Target, listed as preprotein translocase subunit SecA from Bacillaceae (possibly a single domain): MYLVHFFENKIELLNQLLGSVPAVGEMITVKGRKGKVTDVNQIDDKHVHVQITVEKVVVKNKLTAADLAKKKKR

Starting nanobody, 117 residues: QVQLQESGGGLVEAGGSLRLSCLGSGLDADLYPMGWFRQAPGKEREFVASIDYDGDTTNYADSVKGRFTISRDNAKNTVYLQMSSLKPEDTAVYYCAGVDRYYNFVWGQGTQVTVSS

Folding the sequences together gives this model.
């Protein structure tokens, strides 16, 4: 079991509980967008940092549900 | 700190349905991912399903895809696992899992699910 932090460059998109470590080259869905795993860095036996390249989606100046939830937390 | 309590387990016939609930308490539970794991006798605890903090991203083990649905209601601090088309192989203790603000894993006590043939 793992807590996996998904990054695009230096920005964390989300973290998630998973039963296995994602593999480089794997296609995943993050916040409704497809992305390809480009790097996997296992920090310890339970924590993993994963870099992905997400498919770019044209989004106008609207807050996502994730943005609003993050504003609840300082 | 986050505390987790499962409910909804029981005995059900194969092909039946159950809904598990996981009530969380503690600071900021609705800002972190949650999940379900299970452990059958003599086996390692295995991943079943997970859901991100707002419910938009879900993941399932291949063995339960199409039969189980994870969801959450952050107003009630509750995560659900709707189980359908249950098989004897689904018999296990089901554990709710989460993380605290320091990313330490938090587990519930577990709830027994028994599927008879």
């Amino acid at each position: 079991m793992y807590l996996v932090h998904f990054f695009e460059n230096k920005i964390e998109l989300l973290n998630q509980l998973l039963g296995s470590v994602p593999a480089v080259g794997e296609m995943i869905t993050v916040k409704g967008r497809k992305g390809k795993v480009t790097d996997v860095n296992q920090i310890d036996d339970k924590h993993v940092h994963v870099q992905i390249t997400v498919e770019k989606v044209v989004v106008k100046n609207k807050l996502t549900a994730a943005d609003l939830a993050k504003k609840k937390k300082r | 700190q986050v505390q987790l309590q499962e409910s909804g387990g029981g005995l059900v016939e194969a092909g039946g349905s159950l809904r598990l609930s996981c009530l969380g308490s503690g600071l900021d539970a609705d800002l972190y991912p949650m999940g379900w794991f299970r452990q059958a006798p003599g086996k390692e605890r295995e991943f079943v399903a997970s859901i991100d903090y707002d419910g938009d991203t879900t993941n399932y083990a291949d063995s339960v895809k199409g039969r189980f649905t994870i969801s959450r209601d952050n107003a009630k601090n509750t995560v659900y696992l709707q189980m359908s088309s249950l098989k004897p192989e689904d018999t296990a203790v089901y554990y709710c899992a989460g993380v605290d603000r320091y990313y330490n894993f938090v587990w519930g006590q577990g709830t027994q699910v028994t599927v008879s043939s």

The site centered on the target strand running from L14 to L18. The nanobody's CDR1 and CDR2 lay along it, with CDR2 also reaching target K31, while CDR3 and the framework covered the target's N-terminus and the region around K46 and H47. Residues are numbered sequentially along each chain, not by an antibody scheme. None of these binders was made or tested, and every structure and binding effect is a prediction.

Mutations are always in the binder. Each step was compared with the reference, the best design up to that point, which was initially the starting nanobody.

## Step 1: Y32R

Y32, in CDR1, had no consistent contact with the target. With Y32R introduced, the predicted verdict for binding was essentially no change, and the reference stayed. The arginine only grazed target N15, probably too lightly to matter.

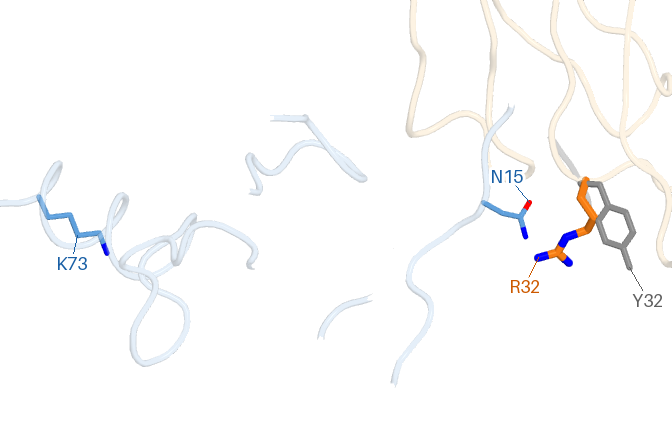
Y32R near target N15 and K73, with the old side chain in gray, the new one in orange and target residues in blue. The close-ups each come from a single predicted structure, whose polar contacts are dashed; a bond that most other predictions lack is treated as absent in the text.

## Step 2: P33G

P33, in CDR1, rested against target N15, Q16 and L17. Following P33G, the modelled complex was less stable, so the mutation was dropped. Glycine kept only faint contact with N15 and L17. Binder S50 and D52 lost interactions with target Q16, although T57 and V99 picked up contacts. The proline ring likely both filled space over the strand and steadied the loop.

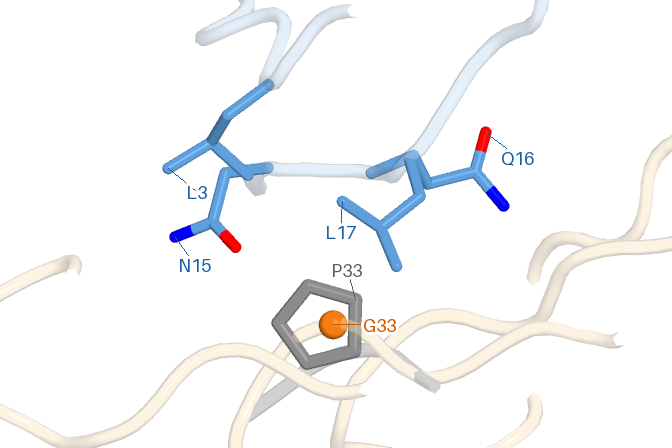
P33G with target L3, N15, Q16 and L17.

## Step 3: Y103N

Y103, in CDR3, lay against target L3 and H5 and made a backbone hydrogen bond to target H47. Y103N seemed to diminish predicted affinity and was not kept. Asparagine preserved the L3 contact and the backbone bond, but no longer engaged H5, which may account for the decline.

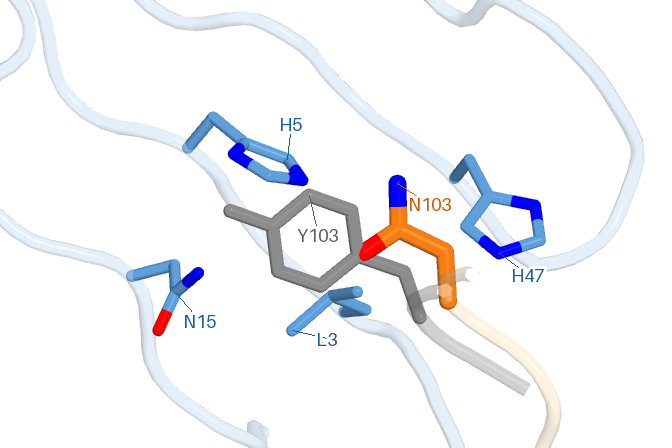
Y103N with target L3, H5, N15 and H47.

## Step 4: T57V+F105D

T57, in CDR2, touched target L14 and hydrogen-bonded to Q16 and the backbone of K31. F105, in CDR3, covered target M1, Y2, L3, L17 and K46. Variant T57V+F105D was predicted to be strongly affinity-lowering and was discarded. It could not be placed reliably on the target. Putting a charge on that largely hydrophobic patch is a plausible cause, but neither mutation was tried alone.

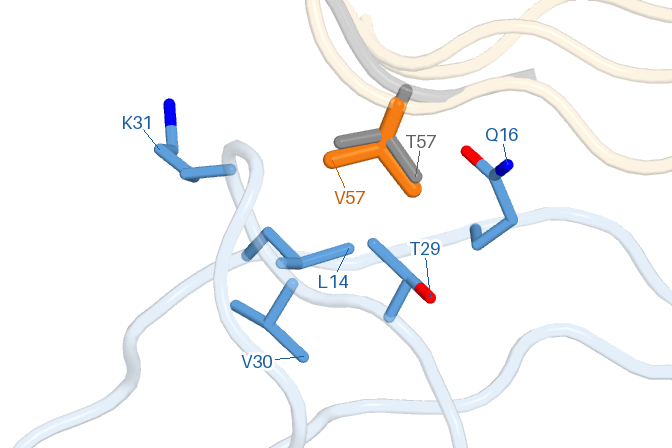
T57V with target L14, Q16, T29, V30 and K31.

## Step 5: P33Q

This step returned to P33 and its seat on target N15, Q16 and L17. Against the reference, P33Q was predicted to make a far poorer binder and was rejected. No trustworthy binding arrangement emerged. A longer, flexible polar side chain probably did not fit where the compact ring had been.

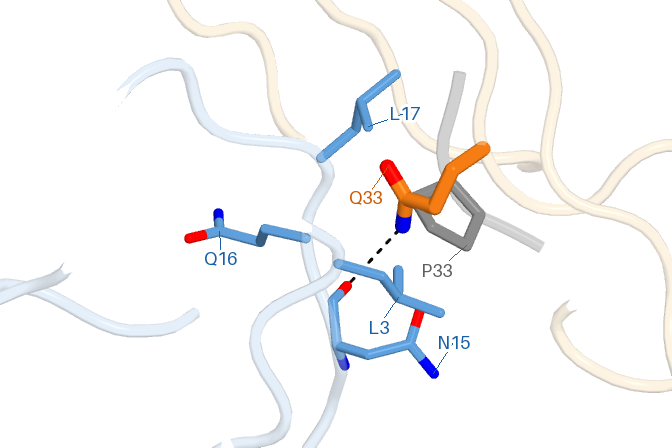
P33Q with target L3, N15, Q16 and L17.

## Step 6: D28N+I51V+G98Y

D28 in CDR1 had no regular target contact, I51 in CDR2 brushed target Q16, and G98 in CDR3 brushed target L17. With all three mutations introduced, the computed verdict was impaired binding, and the reference stood. N28 and Y98 made no lasting contact, and V51 remained marginal. Binder V99 gained target L17, but D52 and T57 lost their hydrogen bonds to target Q16 and K31, respectively. This suggested an indirect shift of CDR2 that could not be assigned to one mutation.

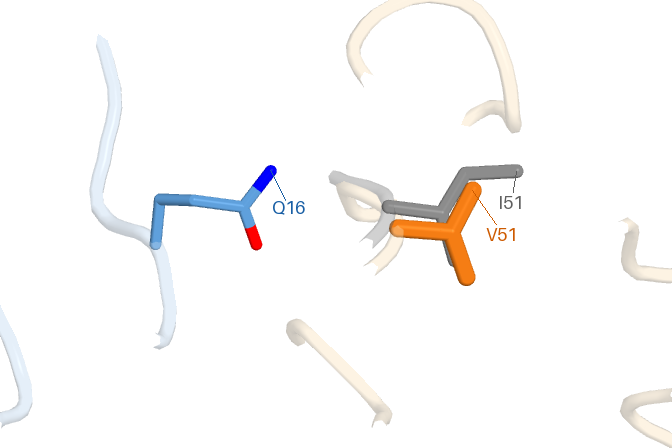
I51V beside target Q16.

## Step 7: Y32F+G35R+T57Y

In CDR1, Y32 had no stable contact and G35 just reached target L17, while T57 in CDR2 engaged target L14, Q16 and K31. Following Y32F+G35R+T57Y, the complex was predicted to be much less stable, and the set was dropped. Its binding geometry was too uncertain to interpret. Arginine may have crowded the space near L17, though the other mutations could also have contributed.

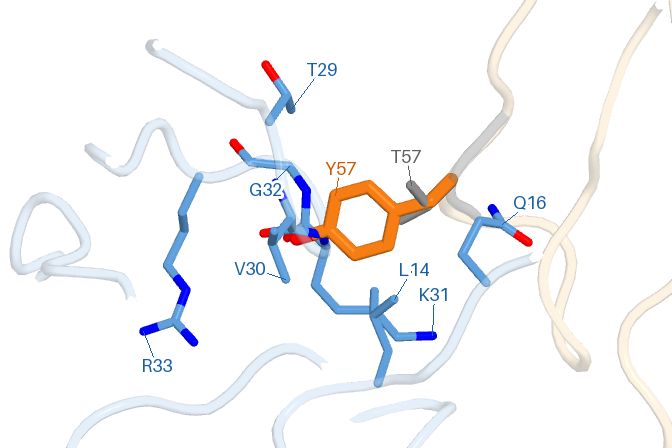
T57Y, laid onto the reference pose, with target L14, Q16 and T29 through R33.

## Step 8: S50N+I51T+Y103I

S50, in CDR2, sat against target Q16 and L17 and hydrogen-bonded to the L17 backbone. I51 skimmed Q16, and Y103 met target L3, H5 and H47. S50N+I51T+Y103I seemed to diminish predicted affinity sharply and was not carried forward. The model found no dependable placement. Position 50 may have had little room beyond serine, but its effect was not isolated.

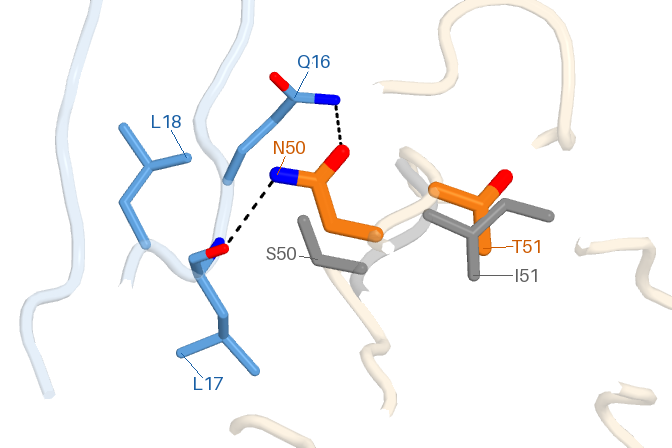
S50N and I51T with target Q16, L17 and L18.

## Step 9: Y103G

Here the ring of Y103, which contacted target L3 and H5 while its backbone bonded to H47, was removed entirely. Variant Y103G was computed to be affinity-lowering and was set aside. Glycine retained only a slight touch on H47. Lost side-chain contact and a floppier CDR3 were the likely costs, and a new contact between binder V99 and target L17 did not offset them.

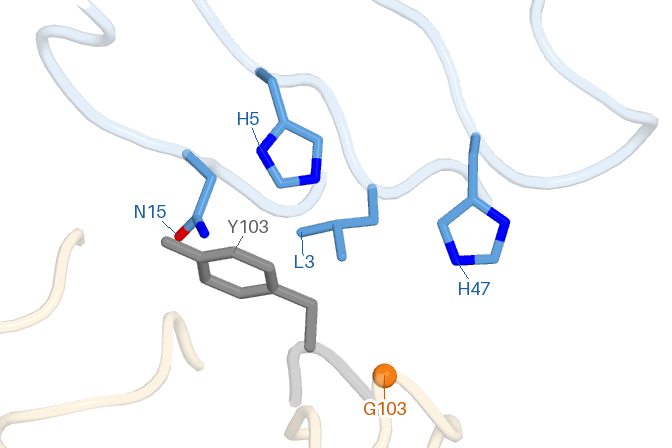
Y103G with target L3, H5, N15 and H47.

## Step 10: V99L

V99, in CDR3, leaned on target L3. Against the reference, V99L was predicted to give a poorer binder, so valine stayed. Leucine touched the same residue, and the contacts did not explain the difference.

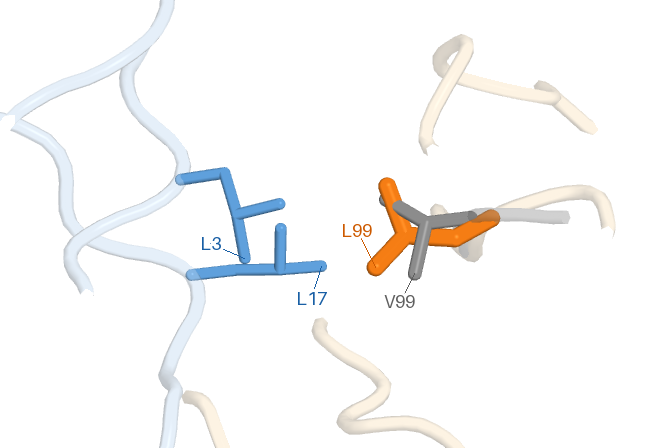
V99L with target L3 and L17.

## Step 11: S50H+D54W

In CDR2, S50 held target Q16 and L17, and D54 formed a salt bridge with target K31. With S50H+D54W introduced, the predicted verdict was severe impairment, and both were discarded. No credible complex was obtained. Added bulk against the strand, loss of the charge pair, or both could have been responsible.

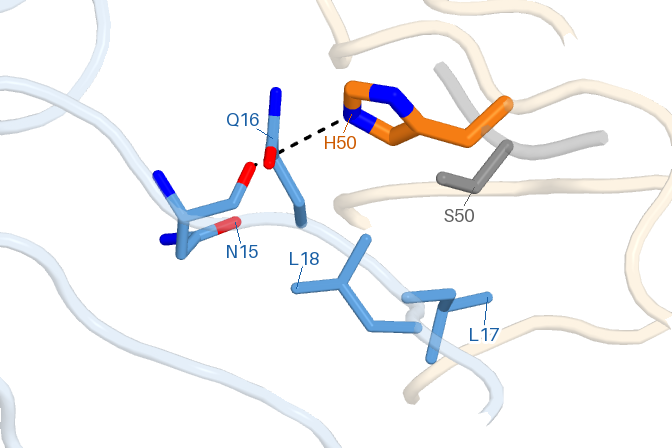
S50H with target N15, Q16, L17 and L18.

## Step 12: Y32T+Y103R

Y32 lacked a consistent partner, whereas Y103 engaged target L3, H5 and H47. Following Y32T+Y103R, the modelled complex was less stable, and the reference was retained. T32 grazed target N15. R103 kept L3 but lost H5 and the bond to H47, and binder D52 lost its backbone bond to target Q16. These losses may explain the result, though the two mutations were not separated.

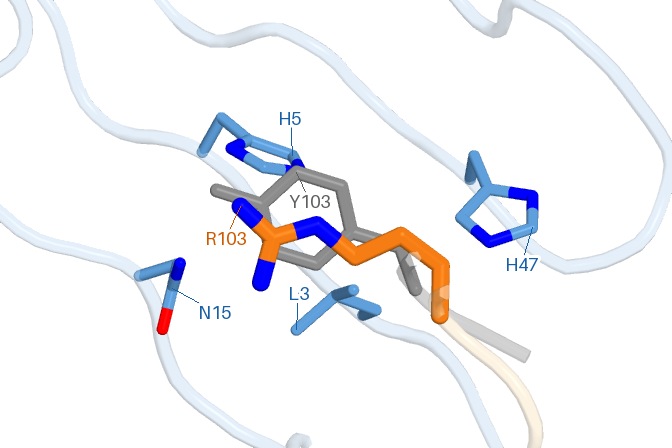
Y103R with target L3, H5, N15 and H47.

## Step 13: T57M

T57 touched target L14, bonded through its backbone to Q16, and bonded to the backbone of K31. T57M seemed to enhance predicted affinity and became the reference. Methionine gave up the K31 bond but kept the one to Q16, and it settled against target F6, L14 and Q16. Binder P33 and V99 gained target L3 and L17, respectively, while S50 lost its packing against Q16 and D52 lost its Q16 bond and K31 salt bridge. The long, flexible nonpolar side chain probably buried enough surface to outweigh those losses.

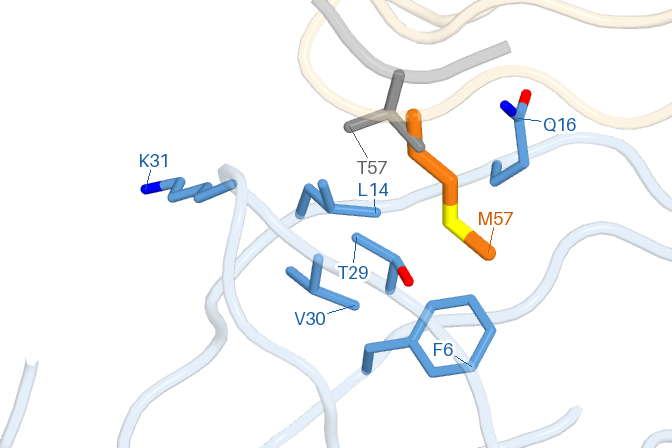
T57M with target F6, L14, Q16, T29, V30 and K31.

## Step 14: D52K+V99A

In the T57M reference, D52 in CDR2 lightly touched target L14, N15 and Q16, and V99 lay against target L3 and L17. Variant D52K+V99A was predicted to be strongly affinity-lowering and was dropped. Its position on the target could not be established. Lysine brought positive charge toward a lysine-rich target and alanine shrank a hydrophobic contact, either of which might have hurt.

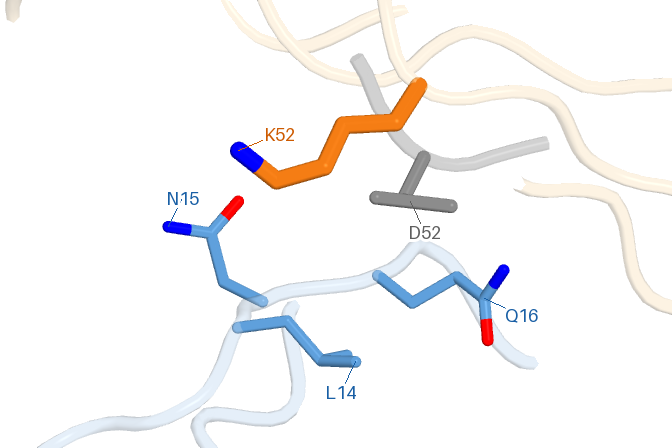
D52K with target L14, N15 and Q16.

## Step 15: Y32E+Y53E+Y103D

Y32 now brushed target N15, Y53 in CDR2 had no persistent contact, and Y103 rested on target L3 and H5. Against the reference, Y32E+Y53E+Y103D was predicted to make a better binder, and all three were carried forward.

E32 hydrogen-bonded to N15 and formed salt bridges with target K70 and K72, and E53 also paired with K70. D103 kept L3, hydrogen-bonded to H5 and made a backbone bond to H47. Binder P33 lost target L3, and F105 lost target Y2. Charge complementarity with the target's basic C-terminal tail was a likely benefit, but no single mutation could be credited.

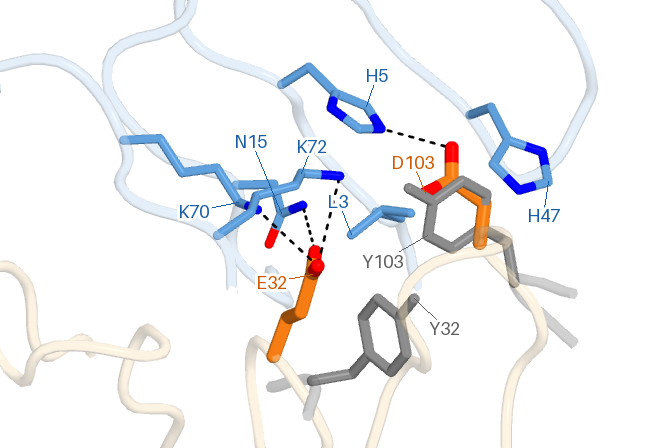
Y103D and Y32E with target L3, H5, N15, H47, K70 and K72.

## Step 16: P33I+D56A

P33 still sat on target N15, Q16 and L17. D56, in CDR2, lay against target K31 and shared a backbone-to-backbone hydrogen bond with it. With P33I+D56A introduced, the computed verdict was a large impairment, and neither was kept. The binding mode was left unresolved. This fitted the earlier results of replacing P33, although D56A may have added to the damage.

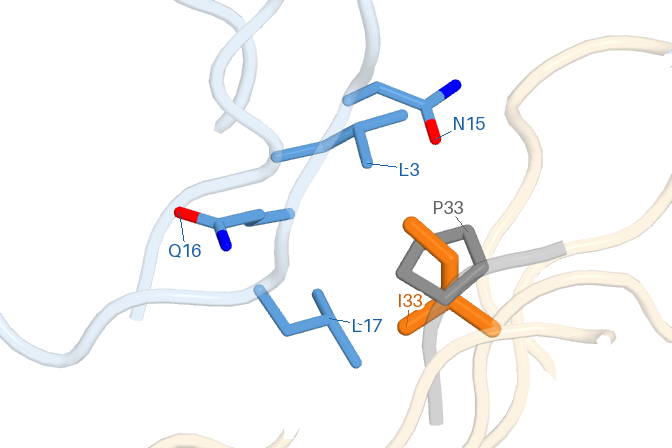
P33I with target L3, N15, Q16 and L17.

## Step 17: D52N+D54S

D52 made glancing contact with target L14, N15 and Q16, and D54 with target K71. Following D52N+D54S, the complex was predicted to be about equally stable, so the reference did not change. N52 kept the same light contacts, S54 had no regular partner, and binder E32 lost its salt bridge to target K70. Neither carboxylate appeared essential in this background.

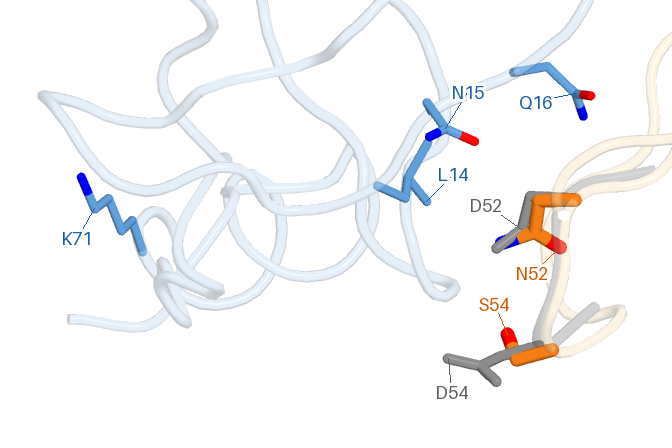
D52N and D54S with target L14, N15, Q16 and K71.

## Step 18: D56W+N59I

D56 contacted target K31 and bonded to its backbone. N59, also in CDR2, hydrogen-bonded to target Q16 and touched L18. D56W+N59I seemed to enhance predicted affinity and became the reference.

W56 kept the backbone bond and spread across target L14, V30, K31, L63, D67 and K71, while I59 lay against Q16 and L18. Binder I51 and D52 gained backbone bonds to Q16, and F37 reached target L17. The E32 bridge to K70, the S50 packing against L17 and the D103 bond to H5 were lost. Broader nonpolar burial probably outweighed these losses, though the two mutations' shares were unknown.

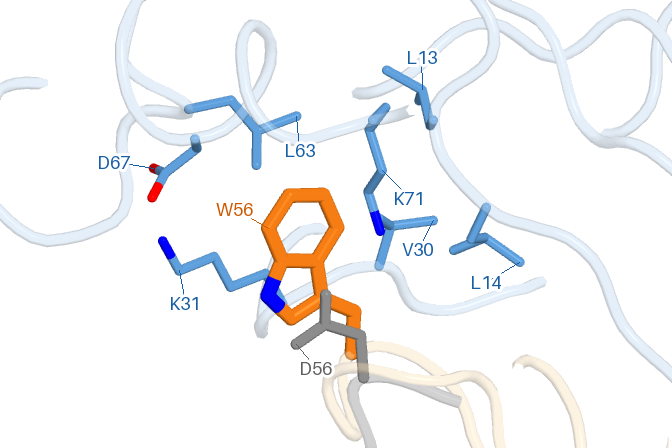
D56W with target L13, L14, V30, K31, L63, D67 and K71.

## The resulting design

The best design overall carried Y32E+Y53E+D56W+M57 in place of T57, together with N59I+Y103D. It was predicted to bind far better than the starting nanobody, and its interface was modelled with confidence.

Final sequence: QVQLQESGGGLVEAGGSLRLSCLGSGLDADLEPMGWFRQAPGKEREFVASIDEDGWMTIYADSVKGRFTISRDNAKNTVYLQMSSLKPEDTAVYYCAGVDRYDNFVWGQGTQVTVSS

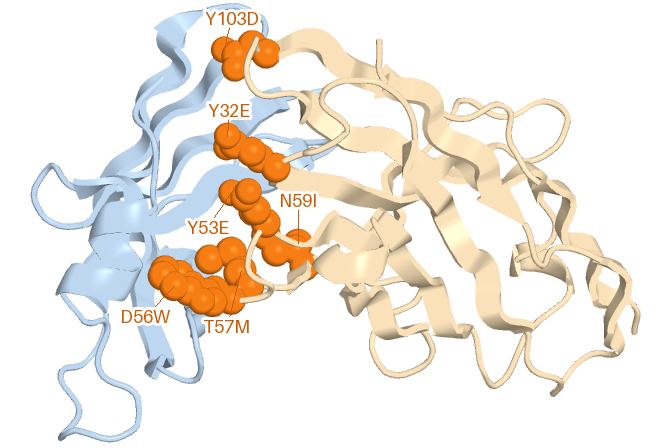
The whole final complex, with the target in pale blue, the binder in pale orange and side chains that differ from the start as orange spheres.

## What the target wants

The predictions favored a binder anchored along the target's L14 to L18 strand. Proline at binder position 33 covered N15 to L17, serine at 50 hydrogen-bonded to Q16, and the backbones of 51, 52 and 57 bonded to Q16 as well. Around that anchor they favored substantial nonpolar side chains: methionine at 57 against target F6, L14 and I28 and, as a pair, tryptophan at 56 between L14, V30 and L63 and isoleucine at 59 beside L18. Binder F37, F47, V99, F105 and W107 covered the hydrophobic surface of target M1, L3, L17 and L18.

At the rim, the predictions favored acidic residues at 32, 53 and 103, introduced together. In the final model, binder E32 paired with target R74, D54 paired with K71, and D103 bonded to K46 and H47. Partners in the basic tail shifted between designs, so overall charge probably mattered more than any one bridge. Binder R101 remained close to target K72, a possible source of repulsion.

The predictions disfavored replacing P33, leucine at 99, and glycine or asparagine at 103. Larger residues at 35 or 50, lysine at 52 and aspartate at 105 also looked risky, although each was seen only alongside other mutations.